The target is a bacterial antitoxin.

Target sequence: MIIKPSAALRNDYSAISHLAKETKEPIYITKNGEGDMVLMSIDAFEKREQILQLRSKVLQAEQERMSGAKTLSISETRRRLSERADDI

Starting binder sequence: MLELLLKIEDYILDYFAENAPGAEFTEKEINQIALFAAYIVGAEVIKEFPELFDEDLVELFLSDDDVAEEFAEEFMERYGISDEFFNELKELAQ

Computed backbone of the complex, before any changes:
């Protein structure tokens, strides 16, 4: 967990920016000893958003199962996966 | 690459047959099995045979290696796939 005071952001942005980009970790900015802001590189932020989207899609699949979506057995699944390749 | 993908898929289903014989899967879960097999084989199989995969997940999976790794770790945890079996799959894919 990388923690820096707000004064460091004001006085040494280049170092903090480089640290965020190099580590790809969030930097927690404190003000008067309390958490205030989070600084991330754009690349780290975009990766985080993509992981959250992935988790959301996996959860949606589980919710469909709980709502009664059609299921296939192991043997039916084996057949389905094999048959997809037959059209290639 | 295609033959290897199908072989890895079969090994994963054999694992389920042995460890969870009554398991059932929705269509979306079947697509996730295929994508996990592609993680083992290598991402180029997705690019060569995109029609075999759910395009909704593929975009995220191919966006970053860490996203693909997150998918694989969550899949293994959800289905109780051991590190030992995972290493077996990786060896078969070589």
């Amino acid at each position: 967990m990388i923690i820096k005071p707000s004064a460091a952001l004001r006085n040494d942005y280049s170092a903090i920016s480089h640290l965020a980009k190099e580590t790809k970790e969030p930097i927690y900015i404190t003000k008067n000893g309390e958490g205030d802001m989070v600084l991330m590189s754009i690349d780290a932020f975009e990766k985080r958003e993509q992981i959250l989207q992935l988790r959301s899609k996996v959860l949606q699949a589980e919710q469909e199962r709980m709502s009664g979506a059609k299921t296939l057995s192991i043997s039916e699944t084996r057949r389905r996966l094999s048959e997809r390749a037959d059209d290639i | 690459m295609l033959e290897l993908l199908l072989k890895i898929e079969d090994y994963i289903l054999d694992y389920f047959a042995e460890n969870a014989p009554g398991a059932e899967f929705t269509e979306k879960e079947i697509n996730q099995i295929a994508l996990f097999a592609a993680y083992i084989v290598g991402a180029e199989v997705i690019k060569e045979f995109p029609e075999l995969f759910d395009e909704d997940l593929v975009e995220l999976f191919l966006s970053d290696d860490d996203v693909a790794e997150e998918f694989a770790e969550e899949f293994m945890e959800r289905y109780g796939i051991s590190d030992e079996f995972f290493n077996e799959l990786k060896e078969l894919a070589q």

All structures and binding changes described here are computed predictions, and none is an experimental observation.

Round 1. F49, in a binder loop, rests against target I88. How would F49L change the interaction with the target?

Prediction: It likely wouldn't change it, so the starting design stays. Leucine still meets I88, although binder E74 loses its salt bridge to target R55. A smaller hydrophobic side chain seems sufficient here.

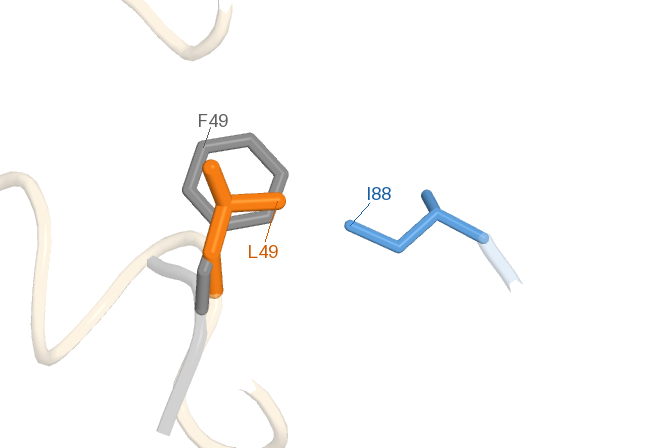
F49L beside target I88, with the old side chain in gray, the new one in orange and target residues in blue. Only one of the repeated predictions is pictured each time, with dashes for its possible hydrogen bonds; the text counts only contacts that most of the models share.

Round 2. E9, in the binder's first helix, lies against target L81. How does E9Y alter the way the binder recognises the target?

Prediction: Recognition is essentially unchanged, and E9 stays. Tyrosine touches the same leucine, so its ring apparently adds little to what the carbons of glutamate provide.

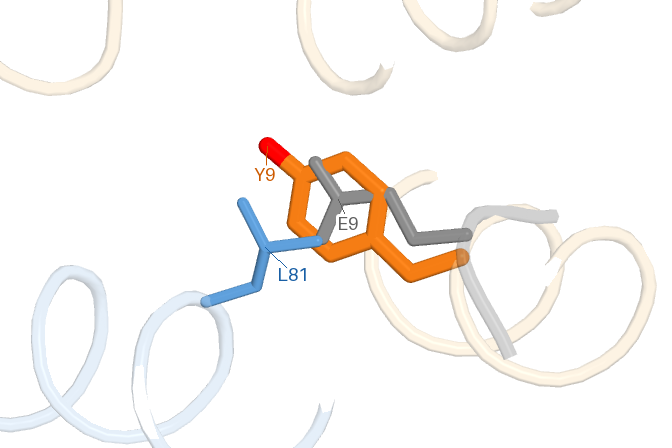
E9Y beside target L81.

Round 3. Q32, in the binder's second helix, only grazes target V58 and A61. Could you tell me whether Q32M improves the predicted affinity?

Prediction: Yes, modelled affinity improves, and this becomes the best design so far. Methionine settles against both V58 and A61. Binder E29 also gains contact with target A61 and R65, and binder L2 with target I88. A flexible, nonpolar side chain probably suits this small hydrophobic patch better than a polar amide.

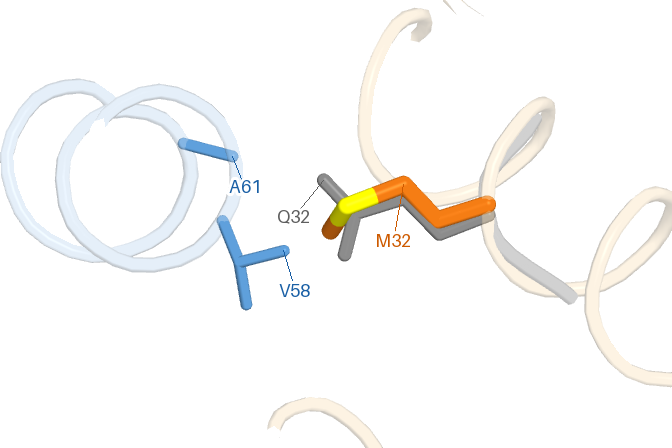
Q32M with target V58 and A61.

Round 4. Binder loop residue E24 hydrogen-bonds to target T71 and touches both T71 and L72. How would E24R change the interaction of the design now carrying M32?

Prediction: It would probably make little difference, so E24 stays. Arginine keeps those contacts and adds a hydrogen bond to the T71 backbone, contact with target S73 and a salt bridge to target E76, while binder E29 leaves target A61. The new polar links may do little more than replace interactions with water.

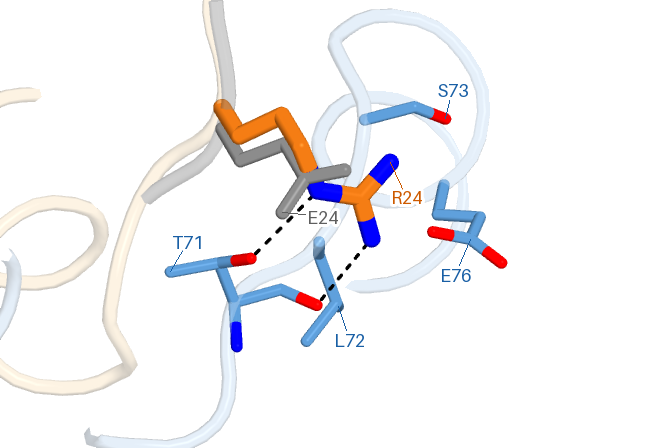
E24R with target T71, L72, S73 and E76.

Round 5. L60, in the binder's fourth helix, lies against target Q50, Q53, L54 and K57. What does L60Q do to recognition?

Prediction: Recognition stays about level, and L60 is retained. Glutamine hydrogen-bonds to Q50, Q53 and K57 but gives up L54, and binder S63 loses its hydrogen bond to Q50. In these largely polar surroundings, hydrogen bonding and nonpolar contact seem to trade evenly.

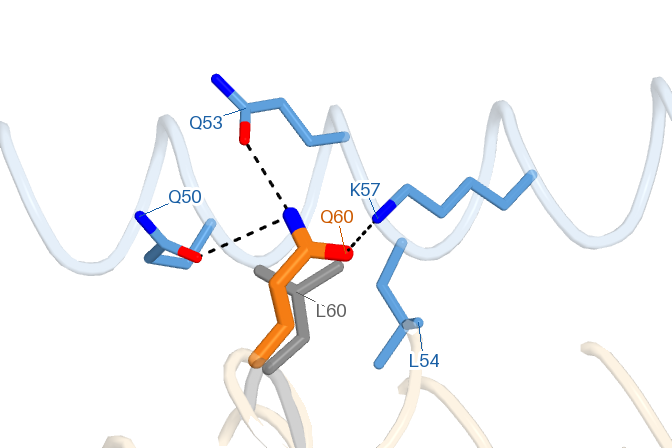
L60Q with target Q50, Q53, L54 and K57.

Round 6. D10, in the binder's first helix, holds target R78 through a salt bridge and a hydrogen bond involving the backbone. Does D10Y improve the predicted affinity?

Prediction: No, computed affinity is steady, and D10 stays. Tyrosine leans on R78 and hydrogen-bonds to target S82. These contacts may offset the lost charge pair, as well as the links that binder L52 and D56 lose to target R84 and K57.

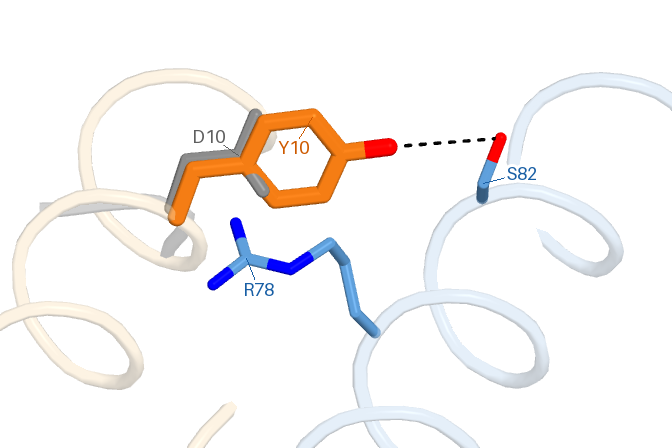
D10Y with target R78 and S82.

Round 7. A17, further along that binder helix, touches target I74. How would A17K change the interaction?

Prediction: It likely wouldn't change it, and alanine remains. Lysine makes only glancing contact with I74, which suggests that this position contributes little.

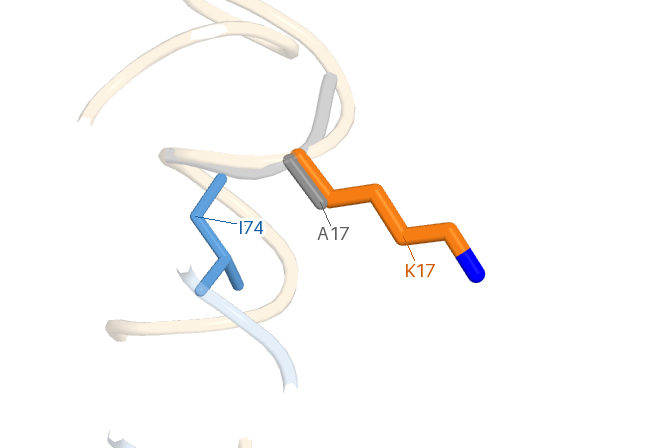
A17K beside target I74.

Round 8. The neighbouring binder residue F16 also rests on target I74. How does F16W alter recognition?

Prediction: Recognition is much the same, so F16 stays. Tryptophan hardly reaches I74 despite its larger ring. Other binder residues, including L13 and A23, also cover I74, perhaps making one looser contact tolerable.

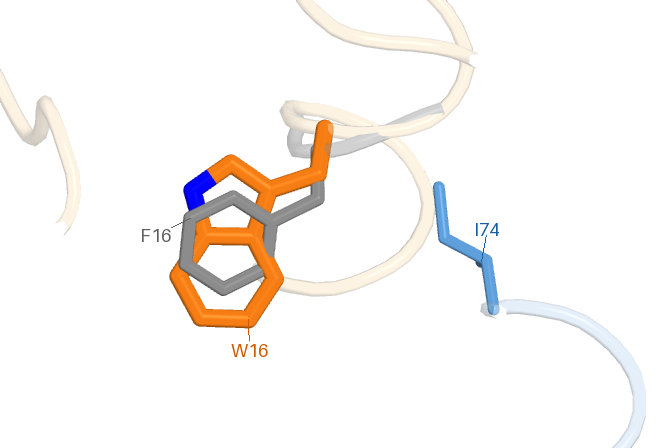
F16W beside target I74.

Round 9. D14, in the binder's first helix, forms a salt bridge with target R78. Could you tell me whether D14E raises the modelled affinity?

Prediction: No, it is expected to hold steady, and D14 is kept. Glutamate preserves the salt bridge, although binder D10 loses its hydrogen bond to R78 and binder L13 its contact with target I74. The flexible arginine can presumably pair with either length of acid.

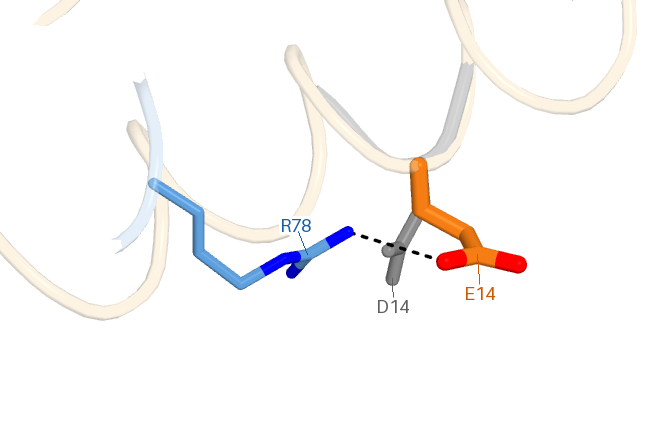
D14E beside target R78.

Round 10. F71, in the binder's fifth helix, lies across target L54 and V58. How would F71I change the interaction?

Prediction: It would weaken it greatly, and the mutation is dropped. Isoleucine touches L54 but no longer V58. Binder E29 also loses its close fit to target A61 and R65, and binder N31 its hydrogen bond to target R84. The ring probably spans a hydrophobic surface that a shorter, branched side chain cannot cover.

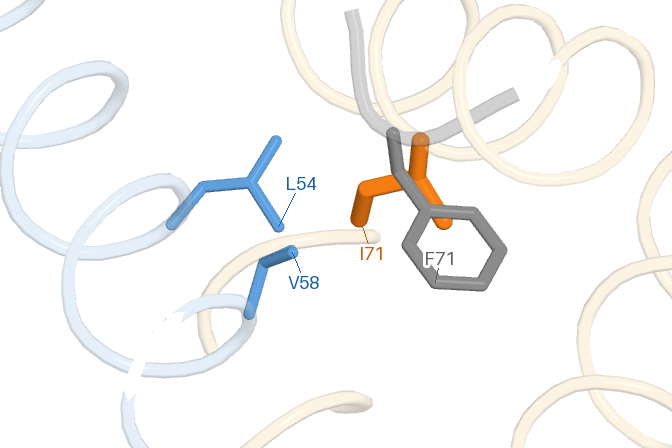
F71I with target L54 and V58.

Round 11. The binder's own R78, also in the fifth helix, touches target L59 and forms a salt bridge with target E62. How does R78Y alter recognition?

Prediction: Recognition worsens, so the arginine stays. Tyrosine touches E62 but loses both the salt bridge and L59, and binder E29 and E70 lose contacts too. Arginine likely fits because it offers a carbon chain to the leucine and a positive charge to the glutamate.

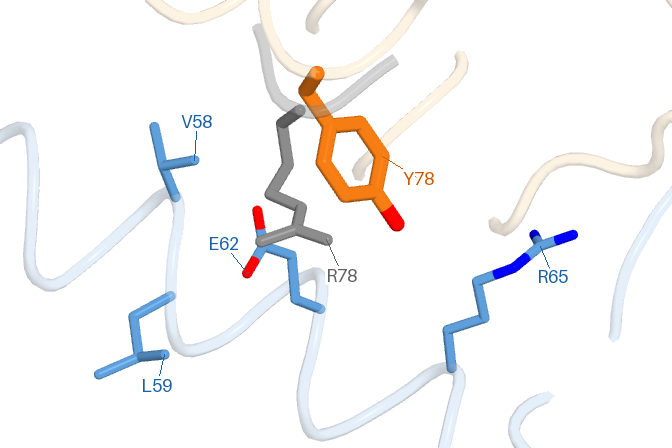
Binder R78Y with target V58, L59, E62 and R65.

Round 12. L6, in the binder's first helix, sits against target A85. Does L6M improve the predicted affinity?

Prediction: No, computed affinity hardly moves, and L6 remains. Methionine makes the same contact, so the two similarly sized nonpolar side chains appear interchangeable here.

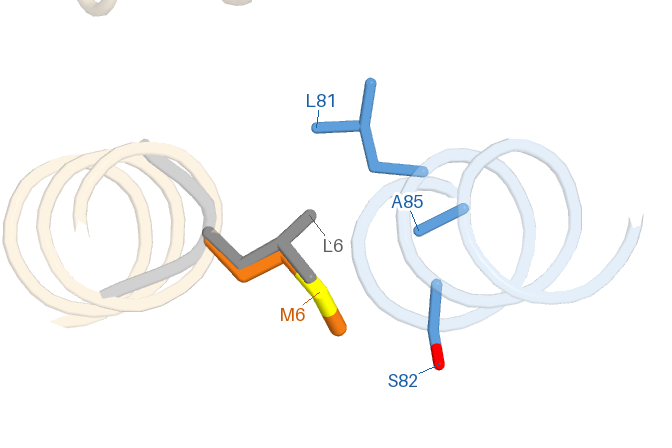
L6M with target L81, S82 and A85.

Round 13. Binder loop residue A20 just brushes target I74. How would A20W change the interaction?

Prediction: It would probably leave it as it is, so A20 stays. Tryptophan lies against target R65 instead. Aromatic rings can associate favorably with arginine, and the contacts do not explain why this brings no gain.

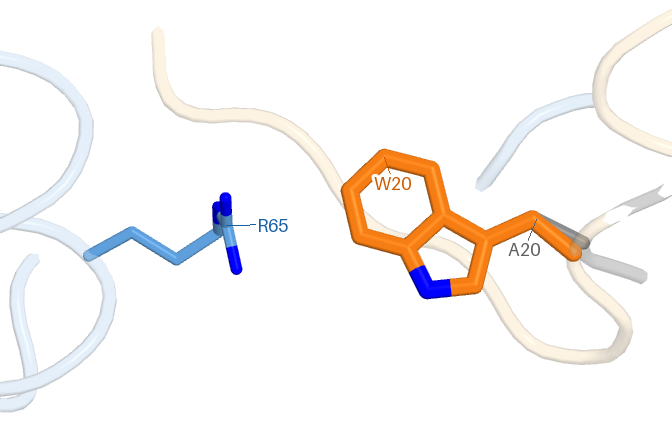
A20W beside target R65.

Round 14. V67, in the binder's fifth helix, touches target L54. What does V67F do to recognition?

Prediction: Recognition worsens, and valine is retained. Phenylalanine leaves L54 for target K47, Q50 and I51, while binder L60 loses contact with target Q53 and K57. The ring may be too bulky for the valine's place, and so disturbs the neighbouring fit.

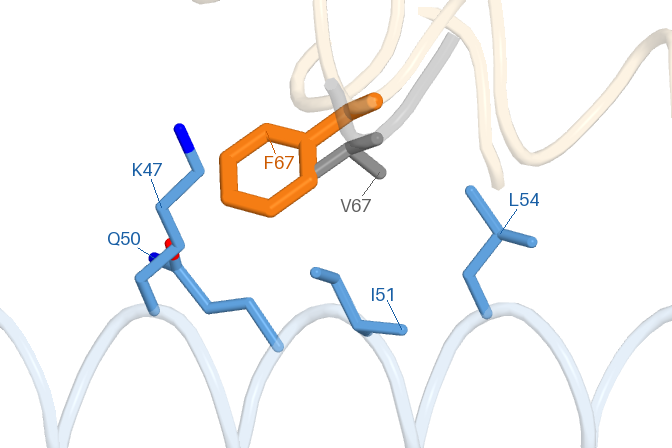
V67F with target K47, Q50, I51 and L54.

Round 15. Binder loop residue F49 still rests against target I88. Could you tell me whether F49Y improves the modelled affinity?

Prediction: No, it is expected to stay level, and F49 is kept. Tyrosine maintains the I88 contact, while binder K28 slips off target A61. Together with F49L, this suggests that the site accepts various sizeable side chains with a nonpolar surface.

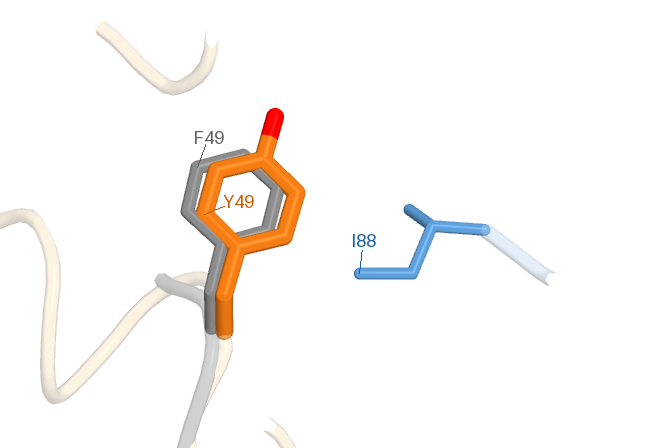
F49Y beside target I88.

Round 16. A17, in the binder's first helix, still touches target I74. How would A17I change the interaction?

Prediction: It likely wouldn't change it, so alanine stays. Isoleucine also meets I74, and target R84 swaps a hydrogen bond with binder N31 for a salt bridge with binder E9. With alanine, lysine and isoleucine faring alike, position 17 seems permissive.

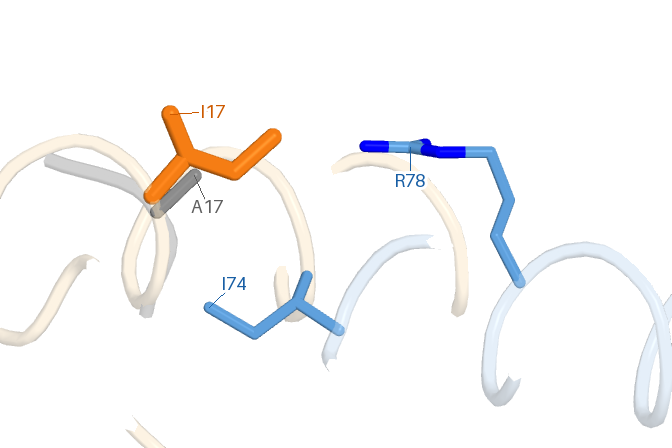
A17I with target I74 and R78.

Round 17. E74, in the binder's fifth helix, lies against target V58. How does E74L alter recognition?

Prediction: Recognition improves, and this becomes the best design so far. Leucine touches both V58 and target R55. Elsewhere, target R84 again trades binder N31 for E9, a swap that brought no gain with A17I. The likelier benefit is replacing a charge beside V58 with a nonpolar side chain that can also lie along the carbons of R55.

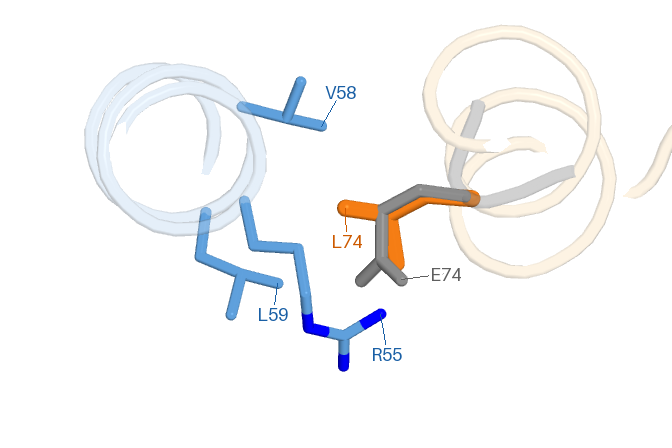
E74L with target R55, V58 and L59.

The best design overall carries Q32M+E74L and is predicted to bind better than the starting design.

Final binder sequence: MLELLLKIEDYILDYFAENAPGAEFTEKEINMIALFAAYIVGAEVIKEFPELFDEDLVELFLSDDDVAEEFAELFMERYGISDEFFNELKELAQ

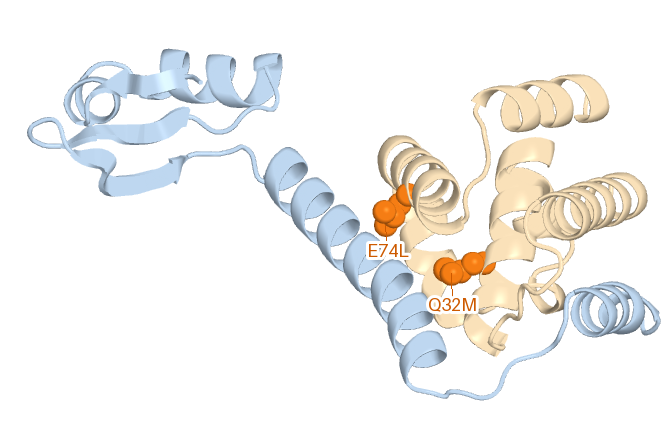
The whole final complex, with the target in pale blue, the binder in pale orange and the mutated side chains as orange spheres.

The predictions favor close, nonpolar cover of the target helix around L54, V58 and A61. Both improvements place a hydrophobic side chain against V58: methionine at binder position 32 and leucine at 74. Next to them, the predictions favor the aromatic F71 spanning target L54 and V58, the compact V67 against L54, and binder R78 reaching target L59 and pairing with target E62. They argue against shrinking F71 to isoleucine, enlarging V67 to phenylalanine or replacing that arginine with tyrosine.

The rest of the modelled interface includes binder L13 and I30 against the target surface around I74, T77 and L81, a backbone hydrogen bond from binder F25 to target L72, and the acidic binder residues D10 and D14 at target R78. Of these, only the two acids were varied, and each tolerated its substitution. Binder positions 6, 9, 16, 17, 20, 24, 49 and 60 also accepted the mutations tried without a predicted gain. The predictions therefore favor well-fitted nonpolar side chains around target V58 over added bulk or extra polar links elsewhere.